# A nanobody against the helical face of EngB

The binder covers a patch of helices and adjoining loops on EngB, a putative GTP-binding protein from Methanothrix. The surface is rich in acidic side chains, with hydrophobic ones set among them. Structures and binding effects throughout are a prediction model's estimates, presumably reasonable but never measured.

Target sequence: MSKEVVLIGRSNVGKSTLFWELTGKKVPIGKRPGITQYPFKTKVGNVFYVDMPGYGFMFRTTKADQEKTKDLIVHYFEEHAREILLAVQVIDAASFLDIADRWEGRGEVPMEIELWEFLDDLGLDSVLAANKMDRIAKQDRDGALDLICERLGMLPPWTQWQDRVAPISAKRGQIEPLRAVISRKVAVA

Starting nanobody: QVQLVESGGGLVQPGGSLRLSCAASGFTVSTYSFAWFRQAPGKEREGVSWLLKGGGITTYVDSVKDRFTISRHNANNTVYLQMNMLKPEDTAIYYCAARERGLGFSDSNSYDYWGQGTQVTVSS

Backbone model:
């Protein structure tokens, strides 16, 4: 029985770089005139790694295209819920709070909060890959992670959530906290 | 049939408080996500507060943060909006809305069930 580790997140959070670090495969990126975005899968050991289309304003798309992407994401997770070993929600830790504040300033539910809640509502095991930690000064990292956790309904300190929150820098190959979470899930599968 | 009935609106002075109630019948409030929307005269309906089903995460538009609190009371099948430190710009018809799971909670068109609305007026 094939199990899946599914990567999801907003465009430009470093999700494709993370996918390469985990799998050794580059997600195909090309011109998209008239082409539908689809999940990209590759197998590593006994596990399929799945890169979902970016959630939000990916590729300067229309609102109709964004709704299609939302529908595809919902459909995929609902259909594959039994096969999904772990959902990996990738965020840009350096910009998360500012982006969330901007959405609330427009009277909207922040996208990353909405998605985090959706995965929990489906009963999926999920982990937050807090990427781009290298853009946060070392003395500020715990504070930033604490605030991110609060926004996602996790009481600080963030360090009590090491099975749910993985601070990483994908472009620097510093993804050990995430590898540890994945390894534990694969070992139990 | 599913029904949502708002109550608790009224006239209040600036700085005052109101608690809006959204009584649900025909379903259990714990199985739905809820939102409060408001519509001021001549303006489009806007989101105010959301109570998401899964973990019970609440979110608020910036203009009401730290003044408004959304909550769910399963025993009486009711969702509340506690509104403190009210300002004249909070004057609007307030609507309770409910939907099942999914994405797109900000879009008022994505809600399946709506109450009739209750008027809140904040005036000296």
């Amino acid at each position: 029985m094939s199990k899946e580790v599914v990567l999801i997140g907003r465009s430009n959070v470093g999700k494709s770089t993370l996918f390469w670090e985990l799998t050794g495969k580059k997600v195909p990126i090309g011109k998209r005139p008239g082409i539908t975005q689809y999940p990209f899968k590759t197998k590593v050991g006994n596990v399929f790694y799945v890169d979902m289309p970016g959630y939000g304003f990916m590729f300067r798309t229309t609102k109709a295209d964004q709704e299609k992407t939302k529908d595809l994401i919902v459909h995929y997770f609902e259909e594959h819920a039994r096969e999904i070993l772990l959902a990996v929600q990738v965020i840009d830790a350096a910009s998360f709070l500012d982006i969330a504040d901007r959405w609330e300033g427009r009277g909207e539910v922040p996208m990353e909060i909405e998605l985090w809640e959706f995965l929990d509502d489906l009963g999926l095991d999920s982990v937050l890959a807090a990427n781009k930690m290298d853009r946060i000064a070392k003395q500020d990292r715990d504070g930033a992670l604490d605030l991110i956790c609060e926004r996602l309904g996790m009481l600080p300190p963030w360090t009590q959530w090491q099975d749910r929150v993985a601070p990483i820098s994908a472009k620097r190959g510093q993804i050990e906290p995430l590898r540890a979470v994945i390894s534990r899930k694969v070992a139990v599968a | 049939q599913v029904q949502l009935v708002e109550s608790g609106g009224g006239l209040v002075q600036p700085g005052g408080s109101l608690r809006l109630s959204c009584a649900a019948s025909g379903f259990t409030v714990s199985t739905y996500s809820f939102a409060w929307f408001r519509q001021a005269p001549g303006k489009e309906r806007e989101g105010v507060s959301w109570l998401l089903k899964g973990g019970g995460i609440t979110t608020y538009v910036d203009s009401v943060k730290d003044r408004f609190t959304i909550s769910r009371h399963n025993a009486n099948n009711t969702v509340y909006l506690q509104m403190n430190m009210l300002k004249p710009e909070d004057t609007a018809i307030y609507y309770c809305a409910a939907r099942e799971r999914g994405l797109g909670f900000s879009d008022s068109n994505s809600y399946d069930y709506w109450g009739q609305g209750t008027q809140v007026t904040v005036s000296s």

Residues are numbered sequentially along each chain, without an antibody numbering scheme. At the start, the binder's CDR2 lies against target I113, E117, D120 and D121, while its CDR3 reaches target V109, E114 and F118. Framework residues D62 and K65 meet target E104. Each step modifies the best design so far, and every substitution is in the binder.

## CDR2 and CDR3 along the acidic helix

With R101->V and S106->R in step 1, predicted binding comes out much weaker than for the starting design. Binder R101 originally rests against target D121 and L122, while binder S106 touches target E108 and hydrogen-bonds to the backbone of V109. The variant cannot be placed reliably. Removing a positive charge beside an acid or crowding a small polar site could each be responsible.

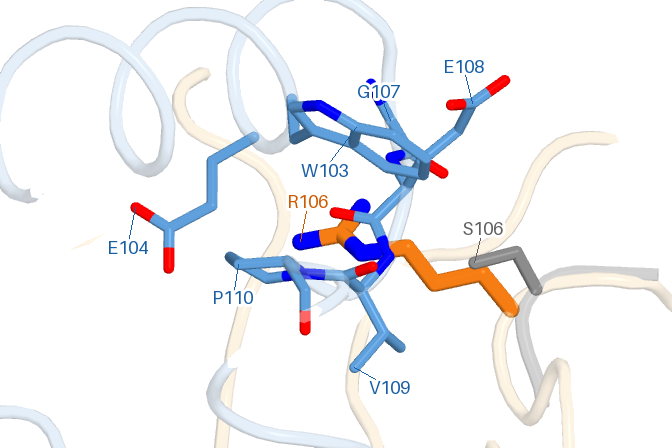
S106->R, overlaid on the earlier pose near target E108 and V109, with the old side chain gray, the new one orange and target residues blue. Each close-up shows one of several predicted models, with close polar atoms joined by dashes; the text follows the consensus of the predictions, so the two can differ.

Following G55->W and F105->N in step 2, the binder is expected to bind far less tightly. The backbone of binder G55 hydrogen-bonds to target E117 and D120, and binder F105 meets target E114 through both packing and a backbone hydrogen bond. No dependable pose emerges, so the effects of adding one aromatic ring and removing another cannot be separated.

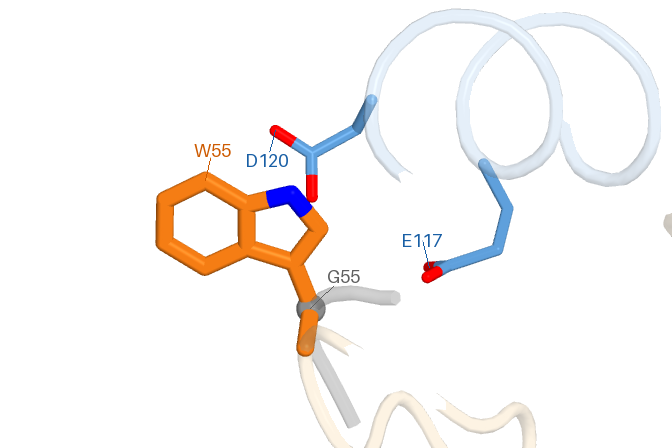
G55->W, overlaid on the earlier pose beside target E117 and D120.

The pairing of K53->R and G104->D in step 3 is a heavy loser for predicted binding. Binder K53 forms a salt bridge with target D121, and the backbone of binder G104 bonds to target E114. The variant's placement is uncertain. Arginine keeps the charge at 53, whereas aspartate at 104 would put one carboxylate beside another, a plausible but unisolated cause.

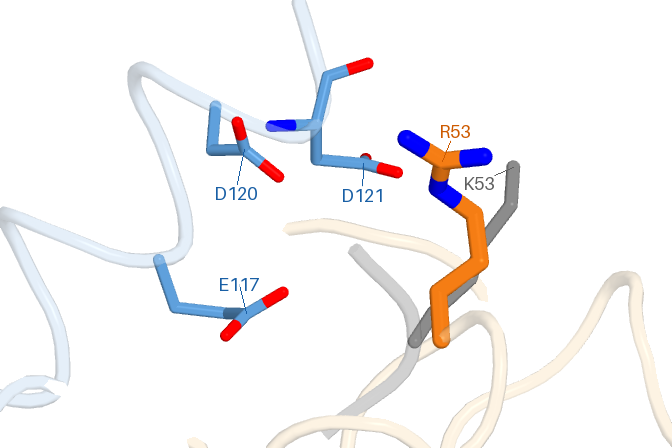
K53->R, overlaid on the earlier pose near target E117, D120 and D121.

In step 4, the mutant carrying G56->N and R101->G shows greatly diminished computed binding. Binder G56 only grazes target E117, while removing the side chain of binder R101 gives up its packing against target D121 and L122. Again no trustworthy complex forms. Both variants lacking this arginine fare badly, though each carries a second change.

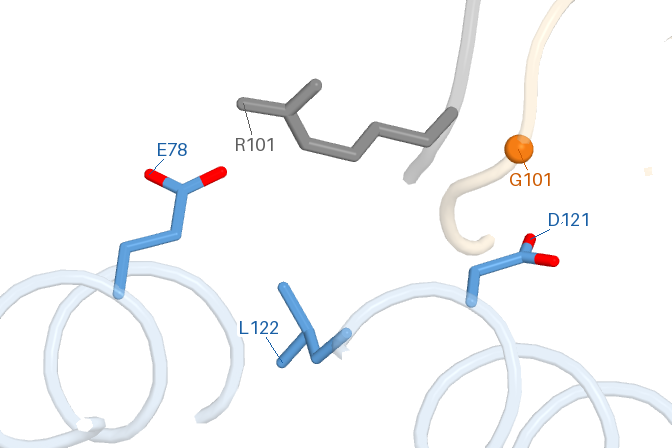
R101->G, with target E78, D121 and L122.

Provided L52->A and I57->L are present, as in step 5, the binder's modelled hold loosens sharply. Binder L52 lies against target E117, and binder I57 against target I113, E117 and L152. The variant has no well-defined position on the target. Shortening one side chain and moving the branch point of the other may undo the nonpolar support of CDR2.

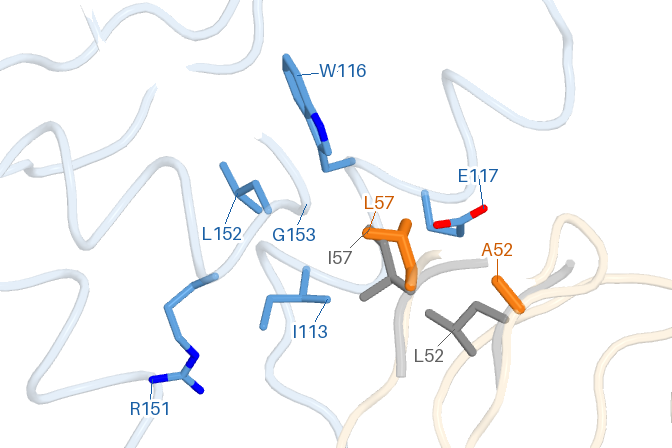
I57->L and L52->A, overlaid on the earlier pose near target I113, E117 and L152.

## The CDR2 turn near target D120

Step 6 sets G56->R against the best design so far, still the starting sequence, and the predicted advantage goes to the starting sequence. The arginine gains a salt bridge with target D120. However, binder G55 loses its backbone hydrogen bonds to target E117 and D120, and binder T59 shifts from target I113 to E104. The new charge pair seems to come at the cost of the loop's fit.

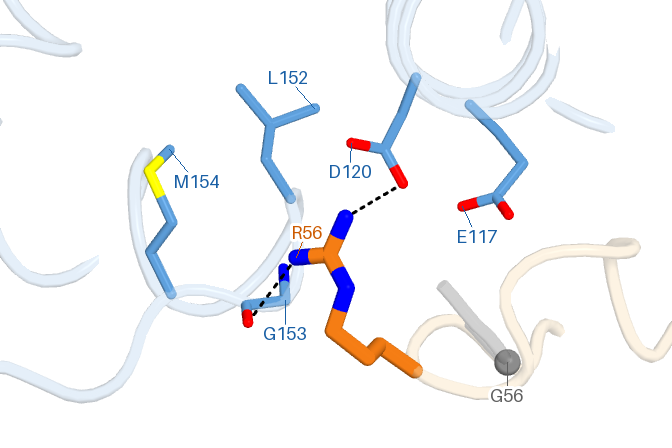
G56->R, with target E117, D120 and L152.

With G55->R in step 7, predicted binding comes out much stronger. Binder R55 keeps the glycine's backbone hydrogen bonds, adds a salt bridge with target D120 and lies along target W116, E117 and D120. The backbone of binder G56 also gains a bond to target E117. From this position, arginine appears to reach the acid without dislodging the turn, despite the like charge of target R164 nearby. The substitution is carried forward.

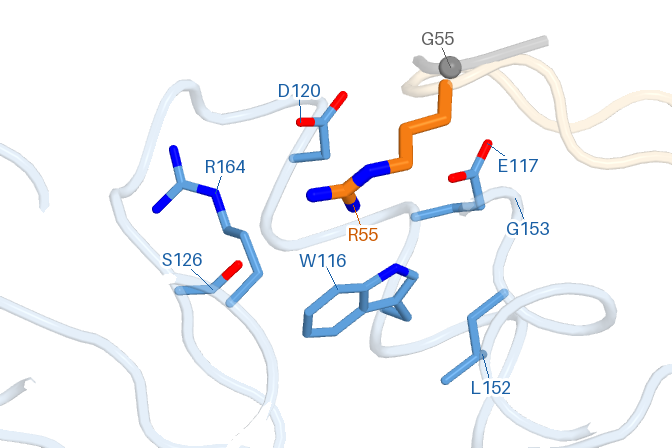
G55->R, with target W116, E117, D120 and R164.

## CDR3 and the flanks of CDR2

Following L103->F and G104->S in step 8, the binder is expected to bind less tightly than the best design so far. Binder F103 retains the leucine's contacts with target K70, V74 and E114 and extends to I73, L115 and F118. Binder S104 keeps the backbone bond to target E114 and adds hydrogen bonds to E67 and K70. These richer contacts do not explain the decline.

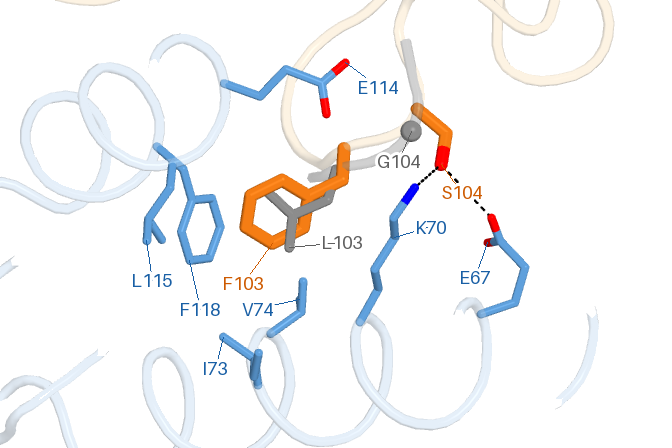
L103->F and G104->S, with target E67, K70, V74, E114 and F118.

The combination of T59->F and G102->I in step 9 is a major loser in the binding prediction. Binder F59 spreads from target I113 onto E104, V109 and P110, and binder I102 presses on target E117 and F118, where glycine made little contact. Meanwhile, binder R55, G56 and D62 lose backbone bonds to target D120, E117 and E104, respectively. The added bulk may push the binder out of register, outweighing new contacts such as a salt bridge from binder R99 to target E114.

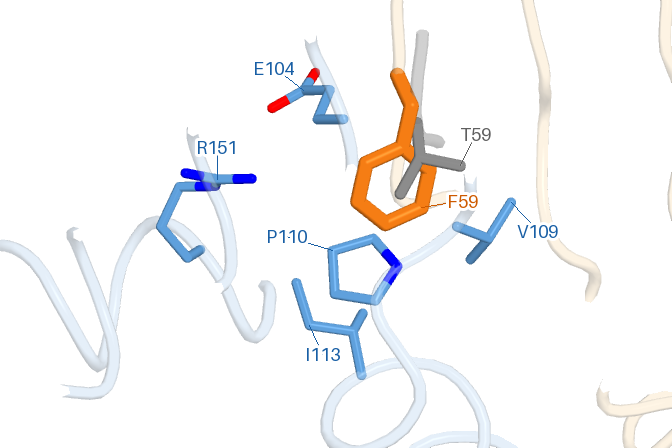
T59->F, with target E104, V109, P110 and I113.

In step 10, the G54->K and L103->F mutant has severely diminished predicted binding. Binder G54 sits at the margin of target E117, D120 and D121, and binder L103 lies on target K70, V74 and E114. The variant's pose is unresolved. Although lysine complements the nearby acids in charge, neither it nor the larger ring at 103 can be judged separately.

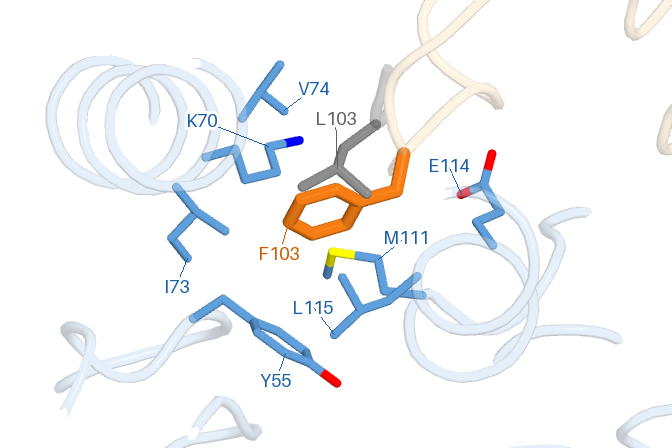
L103->F, with target K70, I73, V74 and E114.

Provided G102->A is present alone, in step 11, the computed hold loosens considerably. The new methyl group settles against target F118, but binder R101 loses contact with target F118 and D121, and binder D62 no longer rests on target E104. In this version of the interface, even a small addition seems to displace its neighbour.

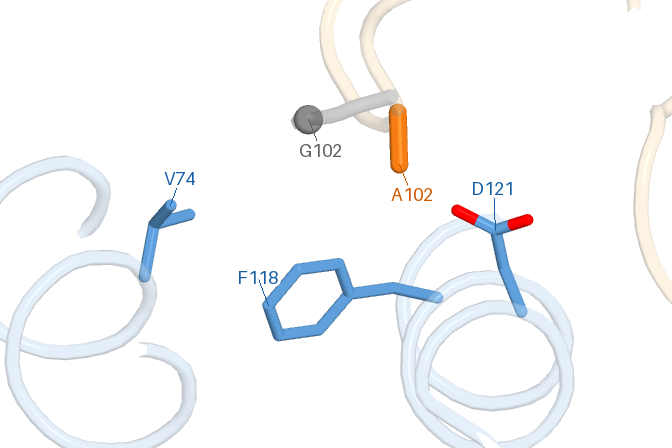
G102->A, with target V74, F118 and D121.

Step 12 compares G54->R and I57->F with the best design so far, and the prediction favors the existing design by a wide margin. Binder R54 gains a backbone bond to target E117 and lies against D120 and D121, without forming a salt bridge. Binder F57 keeps target I113 and reaches R151, but gives up E117, L152 and G153. Binder R55 also loses its backbone bonds to target E117 and D120, suggesting that the enlarged pair distorts the turn.

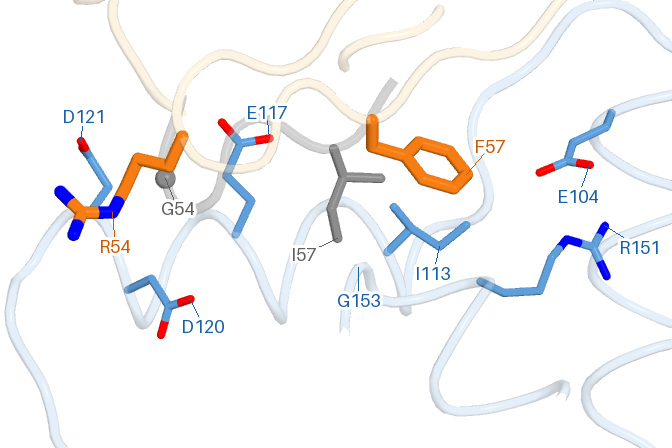
I57->F and G54->R, with target I113, E117, D120, D121 and R151.

## The loops around target E114, E117 and D121

With G54->N and S106->N in step 13, predicted binding comes out stronger. Where glycine scarcely touched the target, binder N54 hydrogen-bonds to target D121 and to both the side chain and backbone of E117. Binder N106 preserves the bond to the backbone of target V109 and adds packing there. The backbones of binder K53 and G102 gain bonds to target E117 and D121, respectively, while binder R55 loses its bond to E117. Short amides, which both donate and accept hydrogen bonds, plausibly suit these polar sites. Both substitutions are kept, with the credit shared.

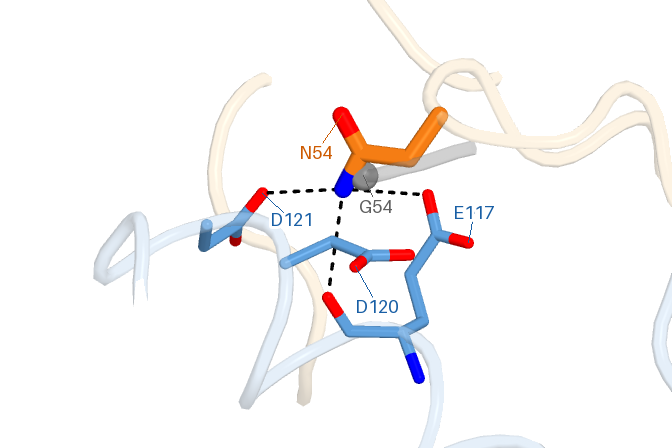
G54->N, with target E117, D120 and D121.

Following N54->I and R55->G in step 14, the binder is expected to bind much less tightly than the new best design. Binder I54 still touches target E117 and D120 but makes none of the asparagine's hydrogen bonds. Binder G55 has no lasting contact, forfeiting the salt bridge with target D120 and the packing on W116. The result is consistent with this acidic patch needing polar partners.

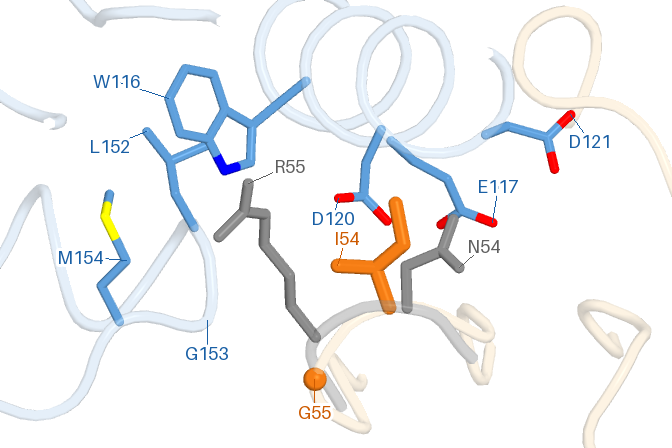
N54->I and R55->G, with target W116, E117, D120 and D121.

G102->A, revisited in step 15, is about neutral for predicted binding and is not kept. Binder A102 maintains the backbone bond to target D121 and nestles against E117, F118 and D121, while binder L103 leaves target V74. The contrast with step 11 suggests that the asparagines at 54 and 106 have changed how this loop accommodates a methyl group.

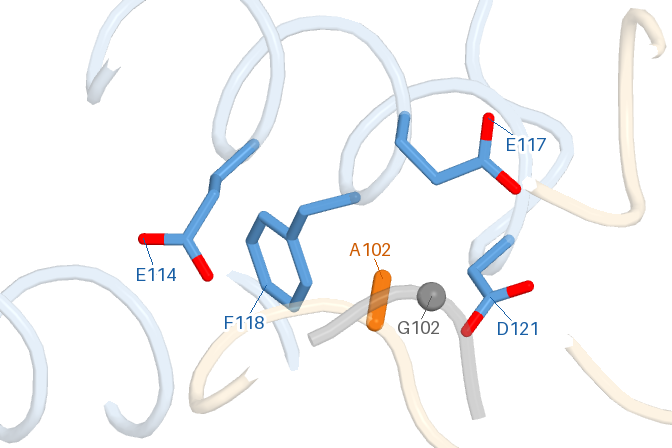
G102->A, with target E114, E117, F118 and D121.

In step 16, the G104->S mutant has essentially preserved computed binding, and glycine stays. The backbone bond to target E114 persists, the serine adds no contact, and binder L103 again loses target V74. This tolerance casts suspicion on L103->F in step 8, although the surrounding sequence differs.

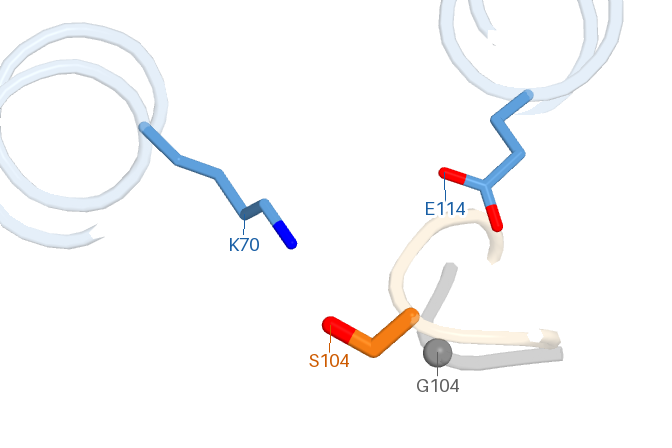
G104->S, with target K70 and E114.

Provided R101->D and N106->E are present, in step 17, the predicted hold loosens drastically. Binder R101 by now forms a salt bridge with target E78, and binder N106 lies against target E108 and V109. No reliable pose is found. Both substitutions would bring negative charge close to target glutamates, making repulsion a likely explanation.

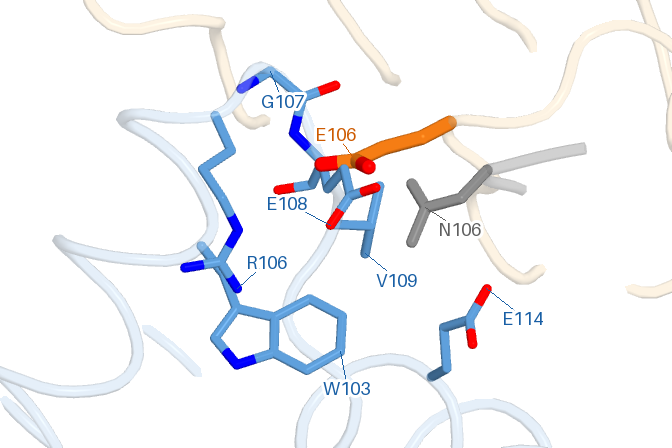
N106->E, overlaid on the earlier pose near target E108, V109 and E114.

Step 18 sets I57->V and G102->A against the best design so far, and the predicted advantage goes to the variant. Binder V57 keeps target L152 while releasing I113 and G153. Binder A102 sits against target E117 and F118 and retains the backbone bond to D121, and binder L103 gains a backbone bond to target E114. Because alanine alone is neutral in the same background, the gain probably comes from valine or from the combination, perhaps by letting the loops seat more closely. Both substitutions are kept.

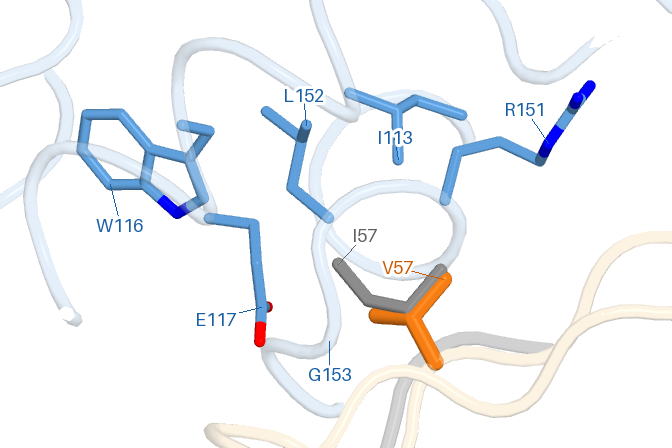
I57->V, with target I113, E117, L152 and G153.

## The assembled interface

The best design overall carries G54->N, G55->R, I57->V, G102->A and S106->N. Its interface is confidently modelled, and its predicted binding is far stronger than that of the starting nanobody.

Final nanobody: QVQLVESGGGLVQPGGSLRLSCAASGFTVSTYSFAWFRQAPGKEREGVSWLLKNRGVTTYVDSVKDRFTISRHNANNTVYLQMNMLKPEDTAIYYCAARERALGFNDSNSYDYWGQGTQVTVSS

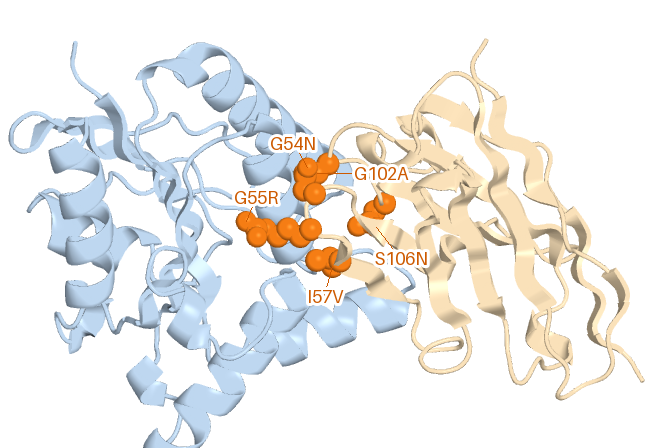
The final complex, with the target pale blue, the binder pale orange and the side chains that differ from the start shown as orange spheres.

The predictions favor a CDR2 that meets target E117, D120 and D121 with well-placed polar groups: lysine at binder position 53, a short amide at 54 and arginine at 55. Arginine at 55 has the clearest individual support, whereas the same residue at 56 is unfavorable. Beside this turn, leucine at 52 and a compact, branched side chain at 57 supply packing against target E117 and L152, respectively.

In CDR3, the favored arrangement has arginine at 101 facing target E78, small residues at 102 and 104, leucine at 103, phenylalanine at 105 and asparagine at 106 beside target V109. Backbone hydrogen bonds from binder positions 103 to 105 converge on target E114. Binder W50 covers the target loop from G107 to V109, and D62 and K65 hold target E104, though these three are never varied.

The predictions argue against acidic substitutions in CDR3, removal of R101, long side chains at 54 and added bulk at 57, 59 or 103, with the caveat that this evidence comes from paired substitutions. Extra contacts tend not to help when they displace the backbone hydrogen bonds that seat the loops on the acidic helix.